The target is an endopeptidase from Yersiniaceae, possibly a single domain of it.

Target sequence: MIKPYLSRCVQIALLCLAGASVVGCKNAPVQKRIVPEKTAEVQAPSPEEQRKQREAERLQQCQKELDALRTINAEQYQQNKRAFDALMSGASQYAGLRTQVNSDTQDTVDALYRYKVNRLCAEVNQAVLAGLAARGEQIK

Starting nanobody (VHH), numbered sequentially along the chain: QLQLVESGGGLVQAGGSMRLSCAASGSISGYDMGWHRQAPGKQRELVAAINWSSAVTDDSVKGRFTISRDNTKNTVYLQMNSLKVEDTAVYYCARFLLSRFSDVYWGQGTQVTVSS

Predicted complex (target, then binder):
Amino acid sequence: MIKPYLSRCVQIALLCLAGASVVGCKNAPVQKRIVPEKTAEVQAPSPEEQRKQREAERLQQCQKELDALRTINAEQYQQNKRAFDALMSGASQYAGLRTQVNSDTQDTVDALYRYKVNRLCAEVNQAVLAGLAARGEQIK
Amino acid sequence: QLQLVESGGGLVQAGGSMRLSCAASGSISGYDMGWHRQAPGKQRELVAAINWSSAVTDDSVKGRFTISRDNTKNTVYLQMNSLKVEDTAVYYCARFLLSRFSDVYWGQGTQVTVSS
Repeated sequence: MIKPYLSRCVQIALLCLAGASVVGCKNAPVQKRIVPEKTAEVQAPSPEEQRKQREAERLQQCQKELDALRTINAEQYQQNKRAFDALMSGASQYAGLRTQVNSDTQDTVDALYRYKVNRLCAEVNQAVLAGLAARGEQIK
Repeated sequence: QLQLVESGGGLVQAGGSMRLSCAASGSISGYDMGWHRQAPGKQRELVAAINWSSAVTDDSVKGRFTISRDNTKNTVYLQMNSLKVEDTAVYYCARFLLSRFSDVYWGQGTQVTVSS
């Protein structure tokens, strides 16, 4: 159950801020005056879900750099976009077949796609760096 | 535990259109999402997949099916146009990452039946 618990403890926040602004870490303000205000309880992700989210963010950043190539170097953008789309297609097909192969095959193909993604993202990053460096320099 | 729930399937006549939805119980932002289908007696096959910036579709449905996503609703869609009898299958939604396949989540599927 998700409770919409987005309370405004403005009075409490002001007191906490005043304490913090006056002194570094005094006694932690005992915000025990638990006025039972319905705040949304955001369930904190488990450590494993946090790792998944960081991986998703890393891949998202890689894709943002790919998008930036559109304005930095359109030819490199098209080449890397085609490679990324092909990788996504193959990986998505494998995701559907993965449960039908043994665990040694799963480990091998999982590692292969991890390598392909990492290599592609490194190539994208290099293309962005090279393109930006070239724009900032008119070297000899 | 992430849950994916497909809806929108049913019976449709050939040439018709249908839109499938997949609602996730958690965030899909930053993840790859996909639709697969499995016809009787066949293996599950990719229909379409979408990430942050692009989508891919299988050649058998290219030009007829379009995948899209709404991250604020944690929902992914499959618009199916010009349906053919060959499109009859159970359609499954998936959430995965290109670099980590031990975390593929599947929905329970929704039946699409195309009658001639």

All structures and binding effects here are computed predictions, not measurements.

With the starting nanobody as the baseline, what do the replacements Gly30Ala in CDR1 and Phe96Arg in CDR3 do together?

Result: The pair is predicted to be damaging, and the baseline stays. Phe96 rests against target Ser92, whereas Arg96 only grazes that residue and nearby Ala91 and Ala95. Ala30, like the glycine, hardly reaches the target, and CDR2 loses contacts with target Gln63. A charged side chain may suit this uncharged patch poorly, but the two effects cannot be separated.

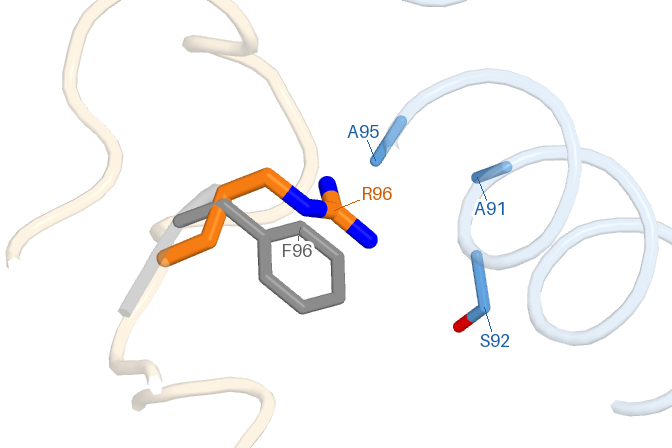
Phe96Arg, with the old side chain in gray, the new one in orange, and target Ala91, Ser92 and Ala95 in blue. Only one of the repeated predictions is pictured each time, with dashes for its possible hydrogen bonds; the text counts only contacts that most of the models share.

How does Phe101Ile in CDR3 fare?

Result: This design comes out ahead in the prediction and becomes the baseline. Isoleucine keeps the packing against target Ala91, Tyr94 and Ala95, while giving up the ring's contacts with target Arg98, Asp110 and Tyr113. The binder's framework gains packing through Gln43, Ala49 and Trp106. A smaller hydrophobic side chain may fit the nonpolar patch better and let the framework settle closer.

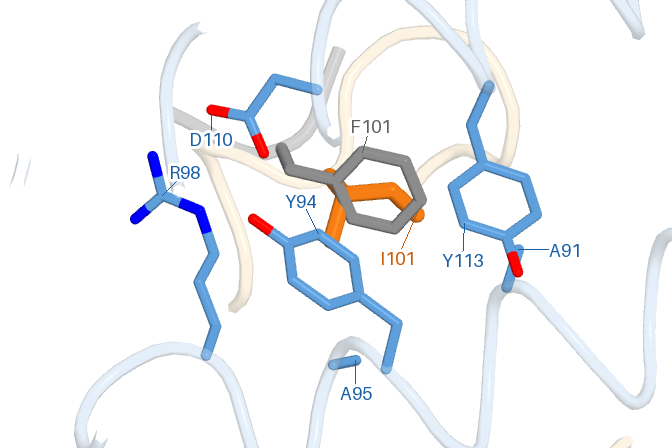
Phe101Ile among target Ala91, Tyr94, Ala95, Arg98, Asp110 and Tyr113.

What follows from combining Asn51Thr and Trp52Gln in CDR2?

Result: The combination is predicted to be tolerated, with no clear gain, and is not kept. Thr51 hydrogen-bonds to target Gln63 and adds target Phe84 to the existing packing on Met88. Gln52 loses the tryptophan's packing on target Gln63, Lys64 and Asp67, but its backbone bonds to Gln63. These gains and losses may cancel.

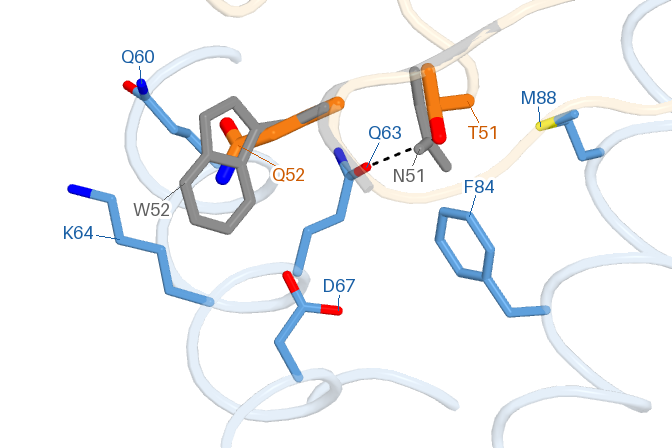
Asn51Thr and Trp52Gln beside target Gln63, Lys64, Asp67, Phe84 and Met88.

What happens with Trp52Gly alone?

Result: The prediction puts it level with the baseline, which stays. The ring's packing on target Gln63, Lys64 and Asp67 gives way to a hydrogen bond from the glycine backbone to Gln63. Since the whole side chain can go, it seems to contribute little overall despite its broad contact.

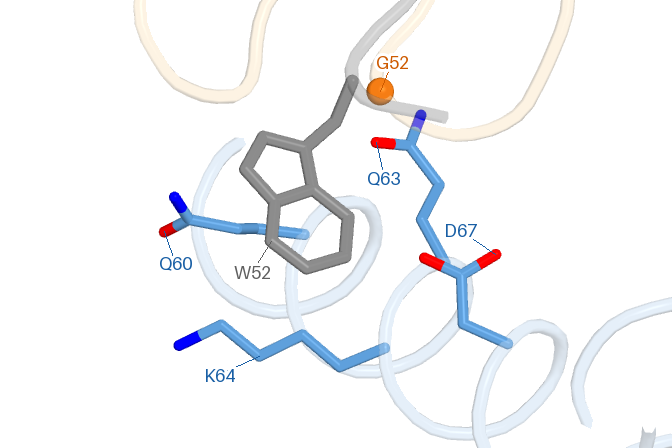
Trp52Gly facing target Gln60, Gln63, Lys64 and Asp67.

What is the effect of Arg100Asn in CDR3?

Result: It is predicted to be harmless, though no better, and the baseline keeps arginine. Arg100 forms salt bridges with target Glu48 and Glu55 and leans on Lys52, but also lies near the target's positive Arg114. Asn100 simply hydrogen-bonds to target Glu55. Removing the charge probably removes attraction and repulsion together.

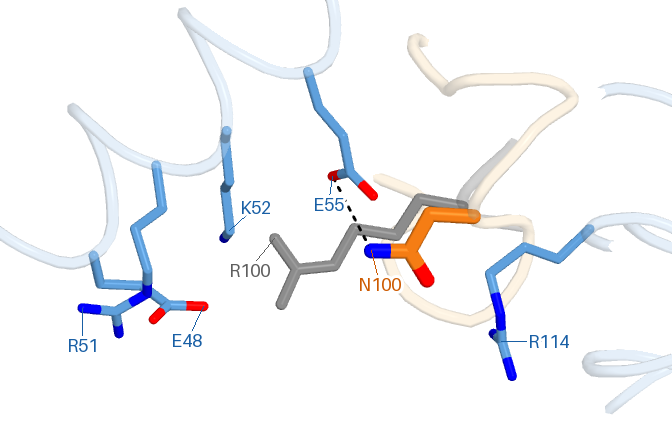
Arg100Asn with target Glu48, Arg51, Lys52, Glu55 and Arg114.

How does a design with Tyr31Phe in CDR1 and Ser99Thr in CDR3 compare?

Result: The pair is predicted to be advantageous, and both replacements enter the baseline. Tyr31 touches target Ala56, whereas Phe31 also lies along target Lys52 and Gln53. Thr99 retains serine's backbone hydrogen bond to target Arg114 and packing on Val117, and adds a hydrogen bond to target Glu55. Binder Arg95 gains a salt bridge with target Glu49, while binder Asp103 loses its bridge to target Lys52. Either replacement, or both, could account for the gain.

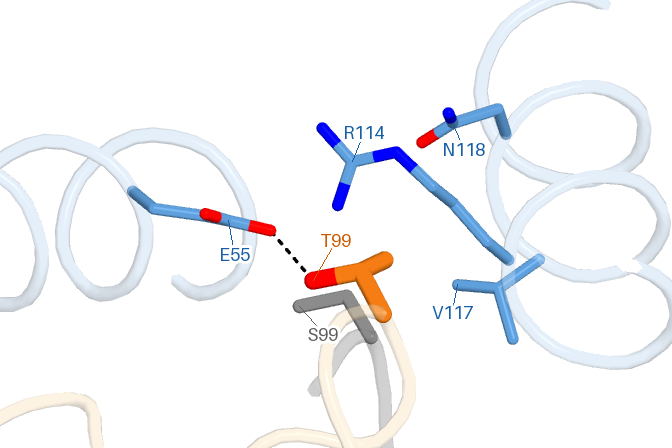
Ser99Thr near target Glu55, Arg114, Val117 and Asn118.

What if CDR2 takes Asn51Leu along with Trp52Gly?

Result: The predicted effect is neutral, so neither is carried forward. Leu51 packs against target Phe84 and Met88, and meets target Gln63 through a backbone hydrogen bond in place of asparagine's packing. Gly52 gives up nearly all of tryptophan's contacts, while binder Ser54 gains contacts with target Lys81 and Phe84. Again the loop appears able to compensate for the missing ring.

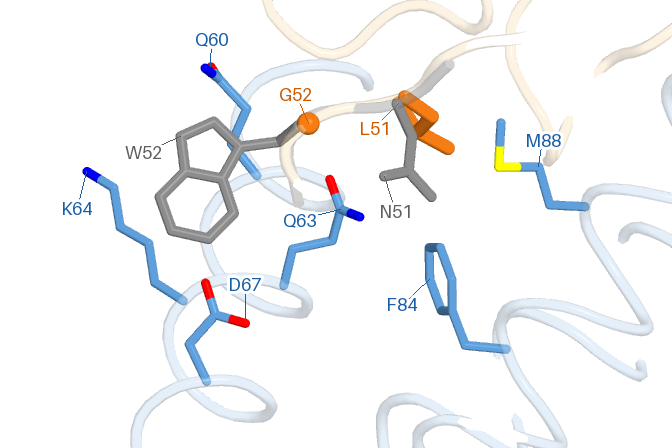
Asn51Leu and Trp52Gly with target Gln60, Gln63, Lys64, Asp67, Phe84 and Met88.

Where do Asn51Phe in CDR2 and Thr99Ser in CDR3 leave the design?

Result: It comes out behind in the prediction, and the baseline holds. Phe51 sits on target Phe84 and Met88, but asparagine's contact with target Gln63 disappears, as does the bond from the binder's Trp52 backbone to that glutamine. Ser99 still bonds to target Glu55 but loses the backbone hydrogen bond to target Arg114. The cost could arise in either loop.

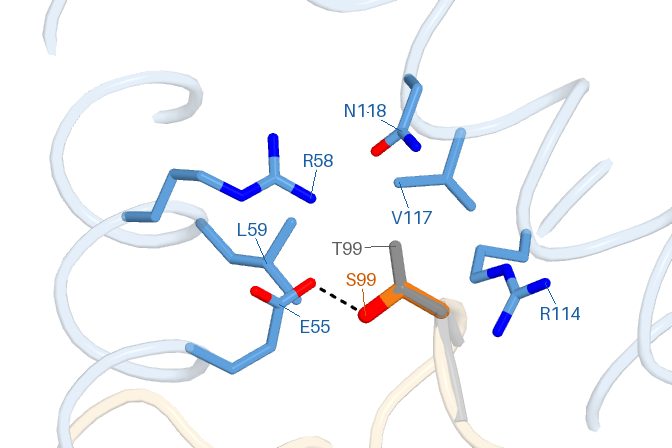
Thr99Ser beside target Glu55, Arg114 and Val117.

What comes of Ala55Thr in CDR2 together with Leu97Asn in CDR3?

Result: These replacements are predicted to be helpful, and the design becomes the baseline. Leu97 lies against target Glu55 and Ala56, whereas Asn97 hydrogen-bonds to the backbone of that glutamate. Ala55 has no lasting contact, and Thr55 only brushes target Met88, although nearby binder Ser53 gains hydrogen bonds to target Gln63. The new polar contacts may explain the gain, but neither replacement is tested alone.

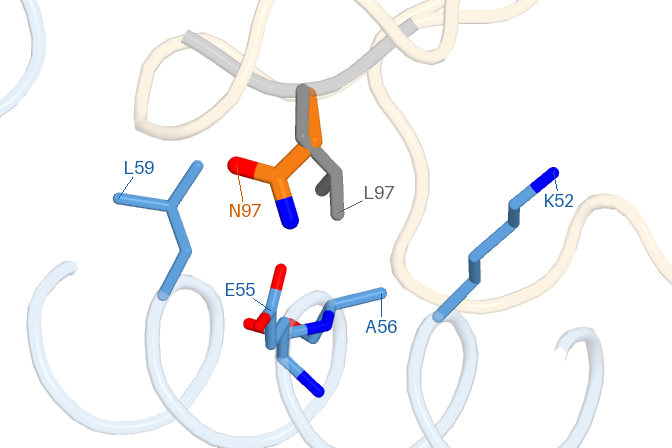
Leu97Asn next to target Lys52, Glu55, Ala56 and Leu59.

How do Gly30Met in CDR1 and Asn51Phe in CDR2 perform?

Result: Together they are predicted to be harmful and are dropped. Met30 packs against target Ala56 and Glu57, where glycine offers little, and Phe51 touches the same residues as asparagine. However, binder Ser53 trades its hydrogen bonding with target Gln63 for target Asp67. The ring may displace CDR2, though the methionine could also be responsible.

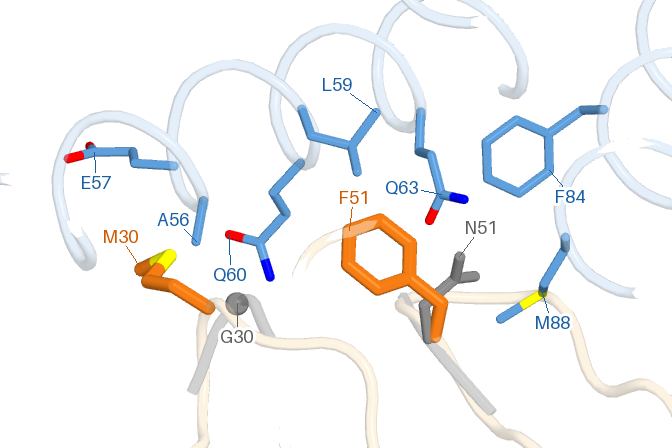
Gly30Met and Asn51Phe with target Ala56, Glu57, Gln63, Phe84 and Met88.

What does Arg95His in CDR3 do?

Result: The design falls far behind in the prediction, so Arg95 stays. Arginine forms a salt bridge with target Glu49, while histidine makes no lasting contact. Binder Phe31 also loses its packing on target Lys52 and Gln53. Shorter and mostly uncharged, histidine probably cannot sustain a charge pair that also helps seat CDR1.

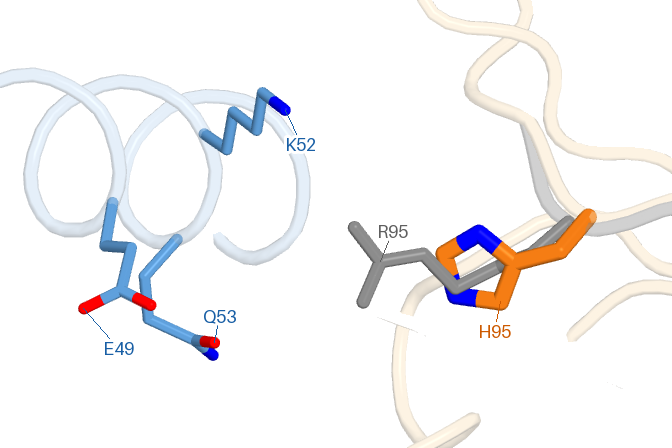
Arg95His opposite target Glu49, Lys52 and Gln53.

What is the outcome of Ser27Asn in CDR1 with Thr55Met in CDR2?

Result: The pair is predicted to be tolerated without benefit, leaving the baseline unchanged. Asn27 turns serine's faint contact with target Gln53 into a hydrogen bond, and Met55 loses threonine's light touch on target Met88. Both positions seem peripheral, where a new hydrogen bond may do little more than replace bonding to water.

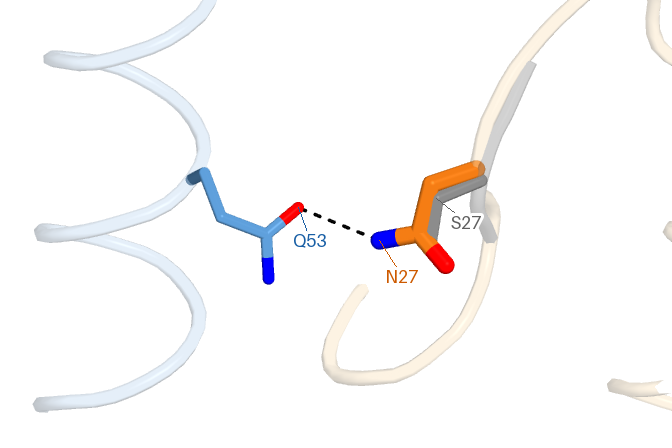
Ser27Asn beside target Gln53.

How does the design respond to Phe31Asp in CDR1 and Ser54Val in CDR2?

Result: This combination is predicted to be severely damaging and is set aside. Asp31 loses all of the ring's packing on target Lys52, Gln53 and Ala56. Val54 touches target Asp85 but lacks serine's hydroxyl, and the hydrogen bonds to target Lys81 and Asp85 vanish. Placing a charge at a packing site and a nonpolar group between charges are both plausible costs, in unknown proportions.

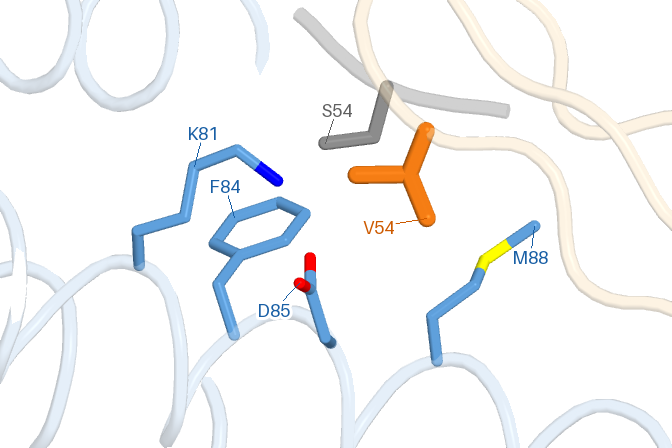
Ser54Val among target Lys81, Phe84, Asp85 and Met88.

What about Ser53Gln in CDR2?

Result: It comes out about even in the prediction, and serine is retained. Gln53 keeps the backbone hydrogen bond to target Gln63 and extends the packing to target Leu66, Lys81 and Phe84. Serine's side-chain bond to target Gln63 and backbone bond to target Lys81 are lost, which may offset the added packing.

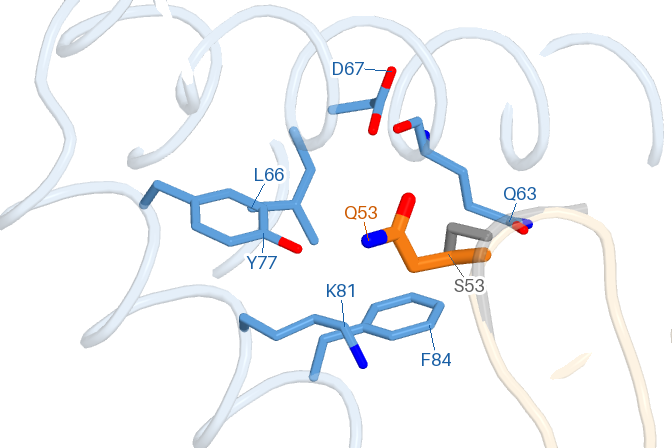
Ser53Gln with target Gln63, Leu66, Lys81 and Phe84.

How does Leu98Met in CDR3 compare with the baseline?

Result: The replacement is predicted to be harmless but brings no advantage and is not adopted. Methionine preserves leucine's contacts with target Leu59, Phe84 and Met88 and also reaches target Leu87, Ala91 and Val117. This hydrophobic patch appears to accept either side chain. Methionine's greater flexibility, or the accompanying loss of some CDR2 contacts, may cancel its longer reach.

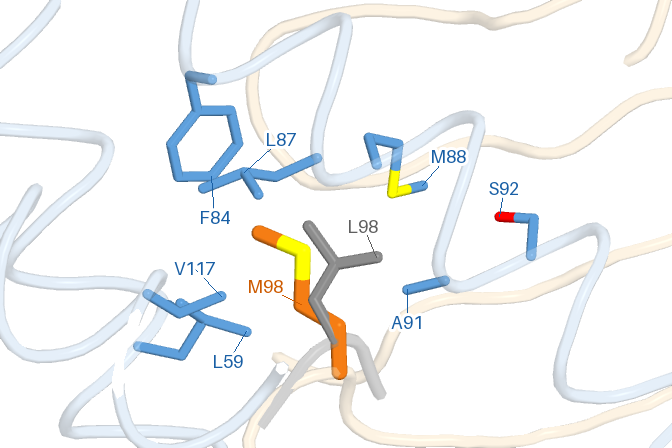
Leu98Met amid target Leu59, Phe84, Leu87, Met88, Ala91 and Val117.

What happens when Asn51Trp in CDR2 accompanies Ser102Arg in CDR3?

Result: The prediction places this design behind the baseline, which stands. Trp51 adds target Asp85 to asparagine's contacts, but binder Ser53 again shifts its hydrogen bonding from target Gln63 to Asp67. Ser102 only skims target Arg98 and Asp110, whereas Arg102 brings a positive charge close to that arginine. Crowding in CDR2, charge repulsion or both may be responsible.

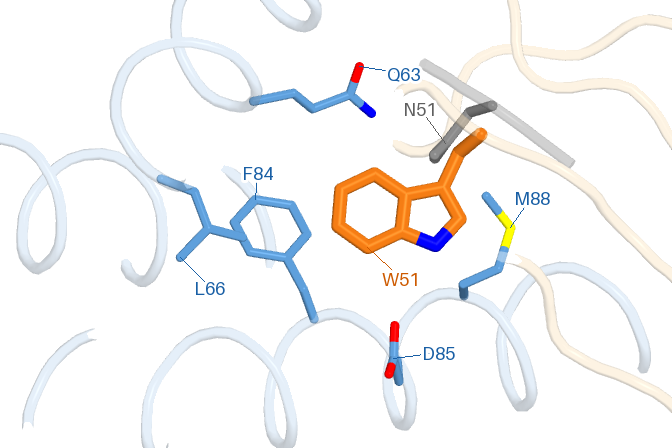
Asn51Trp near target Gln63, Leu66, Phe84, Asp85 and Met88.

The best design overall carries Tyr31Phe, Ala55Thr, Leu97Asn, Ser99Thr and Phe101Ile. It comes out far ahead of the starting nanobody in the prediction, and its interface is modelled with confidence.

Final sequence: QLQLVESGGGLVQAGGSMRLSCAASGSISGFDMGWHRQAPGKQRELVAAINWSSTVTDDSVKGRFTISRDNTKNTVYLQMNSLKVEDTAVYYCARFNLTRISDVYWGQGTQVTVSS

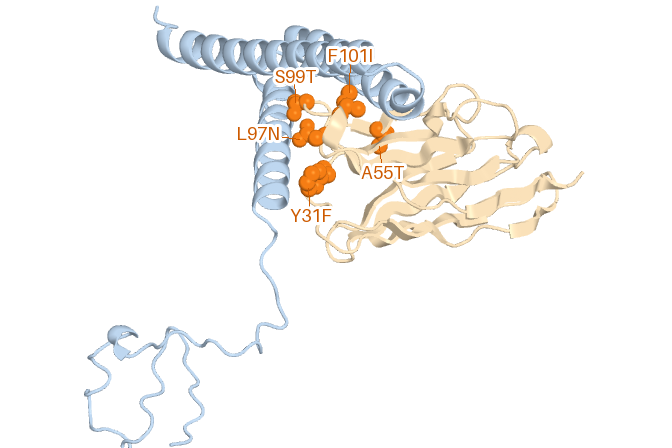
The whole final complex, with the target in pale blue, the binder in pale orange and the side chains that differ from the start as orange spheres.

Against this target, the predictions most clearly favor arginine at binder position 95, paired with target Glu49, and a compact hydrophobic side chain such as isoleucine at 101, against target Ala91, Tyr94 and Ala95. Either leucine or methionine at 98 covers target Leu59, Phe84 and Met88. With less certainty, because the evidence comes from paired replacements, they favor phenylalanine at 31 along target Lys52, Gln53 and Ala56, and small hydrogen-bonding residues elsewhere: Ser54 for target Lys81 and Asp85, Asn97 for the backbone of target Glu55, and Thr99 beside target Arg114.

Binder positions 27, 52, 53, 55 and 100 accept the alternatives tried, and extra contact alone does not ensure better predicted binding. The predictions argue against giving up the salt bridge at 95. They also disfavor designs that include an aromatic ring at 51, arginine at 96 or 102, or aspartate at 31 combined with valine at 54.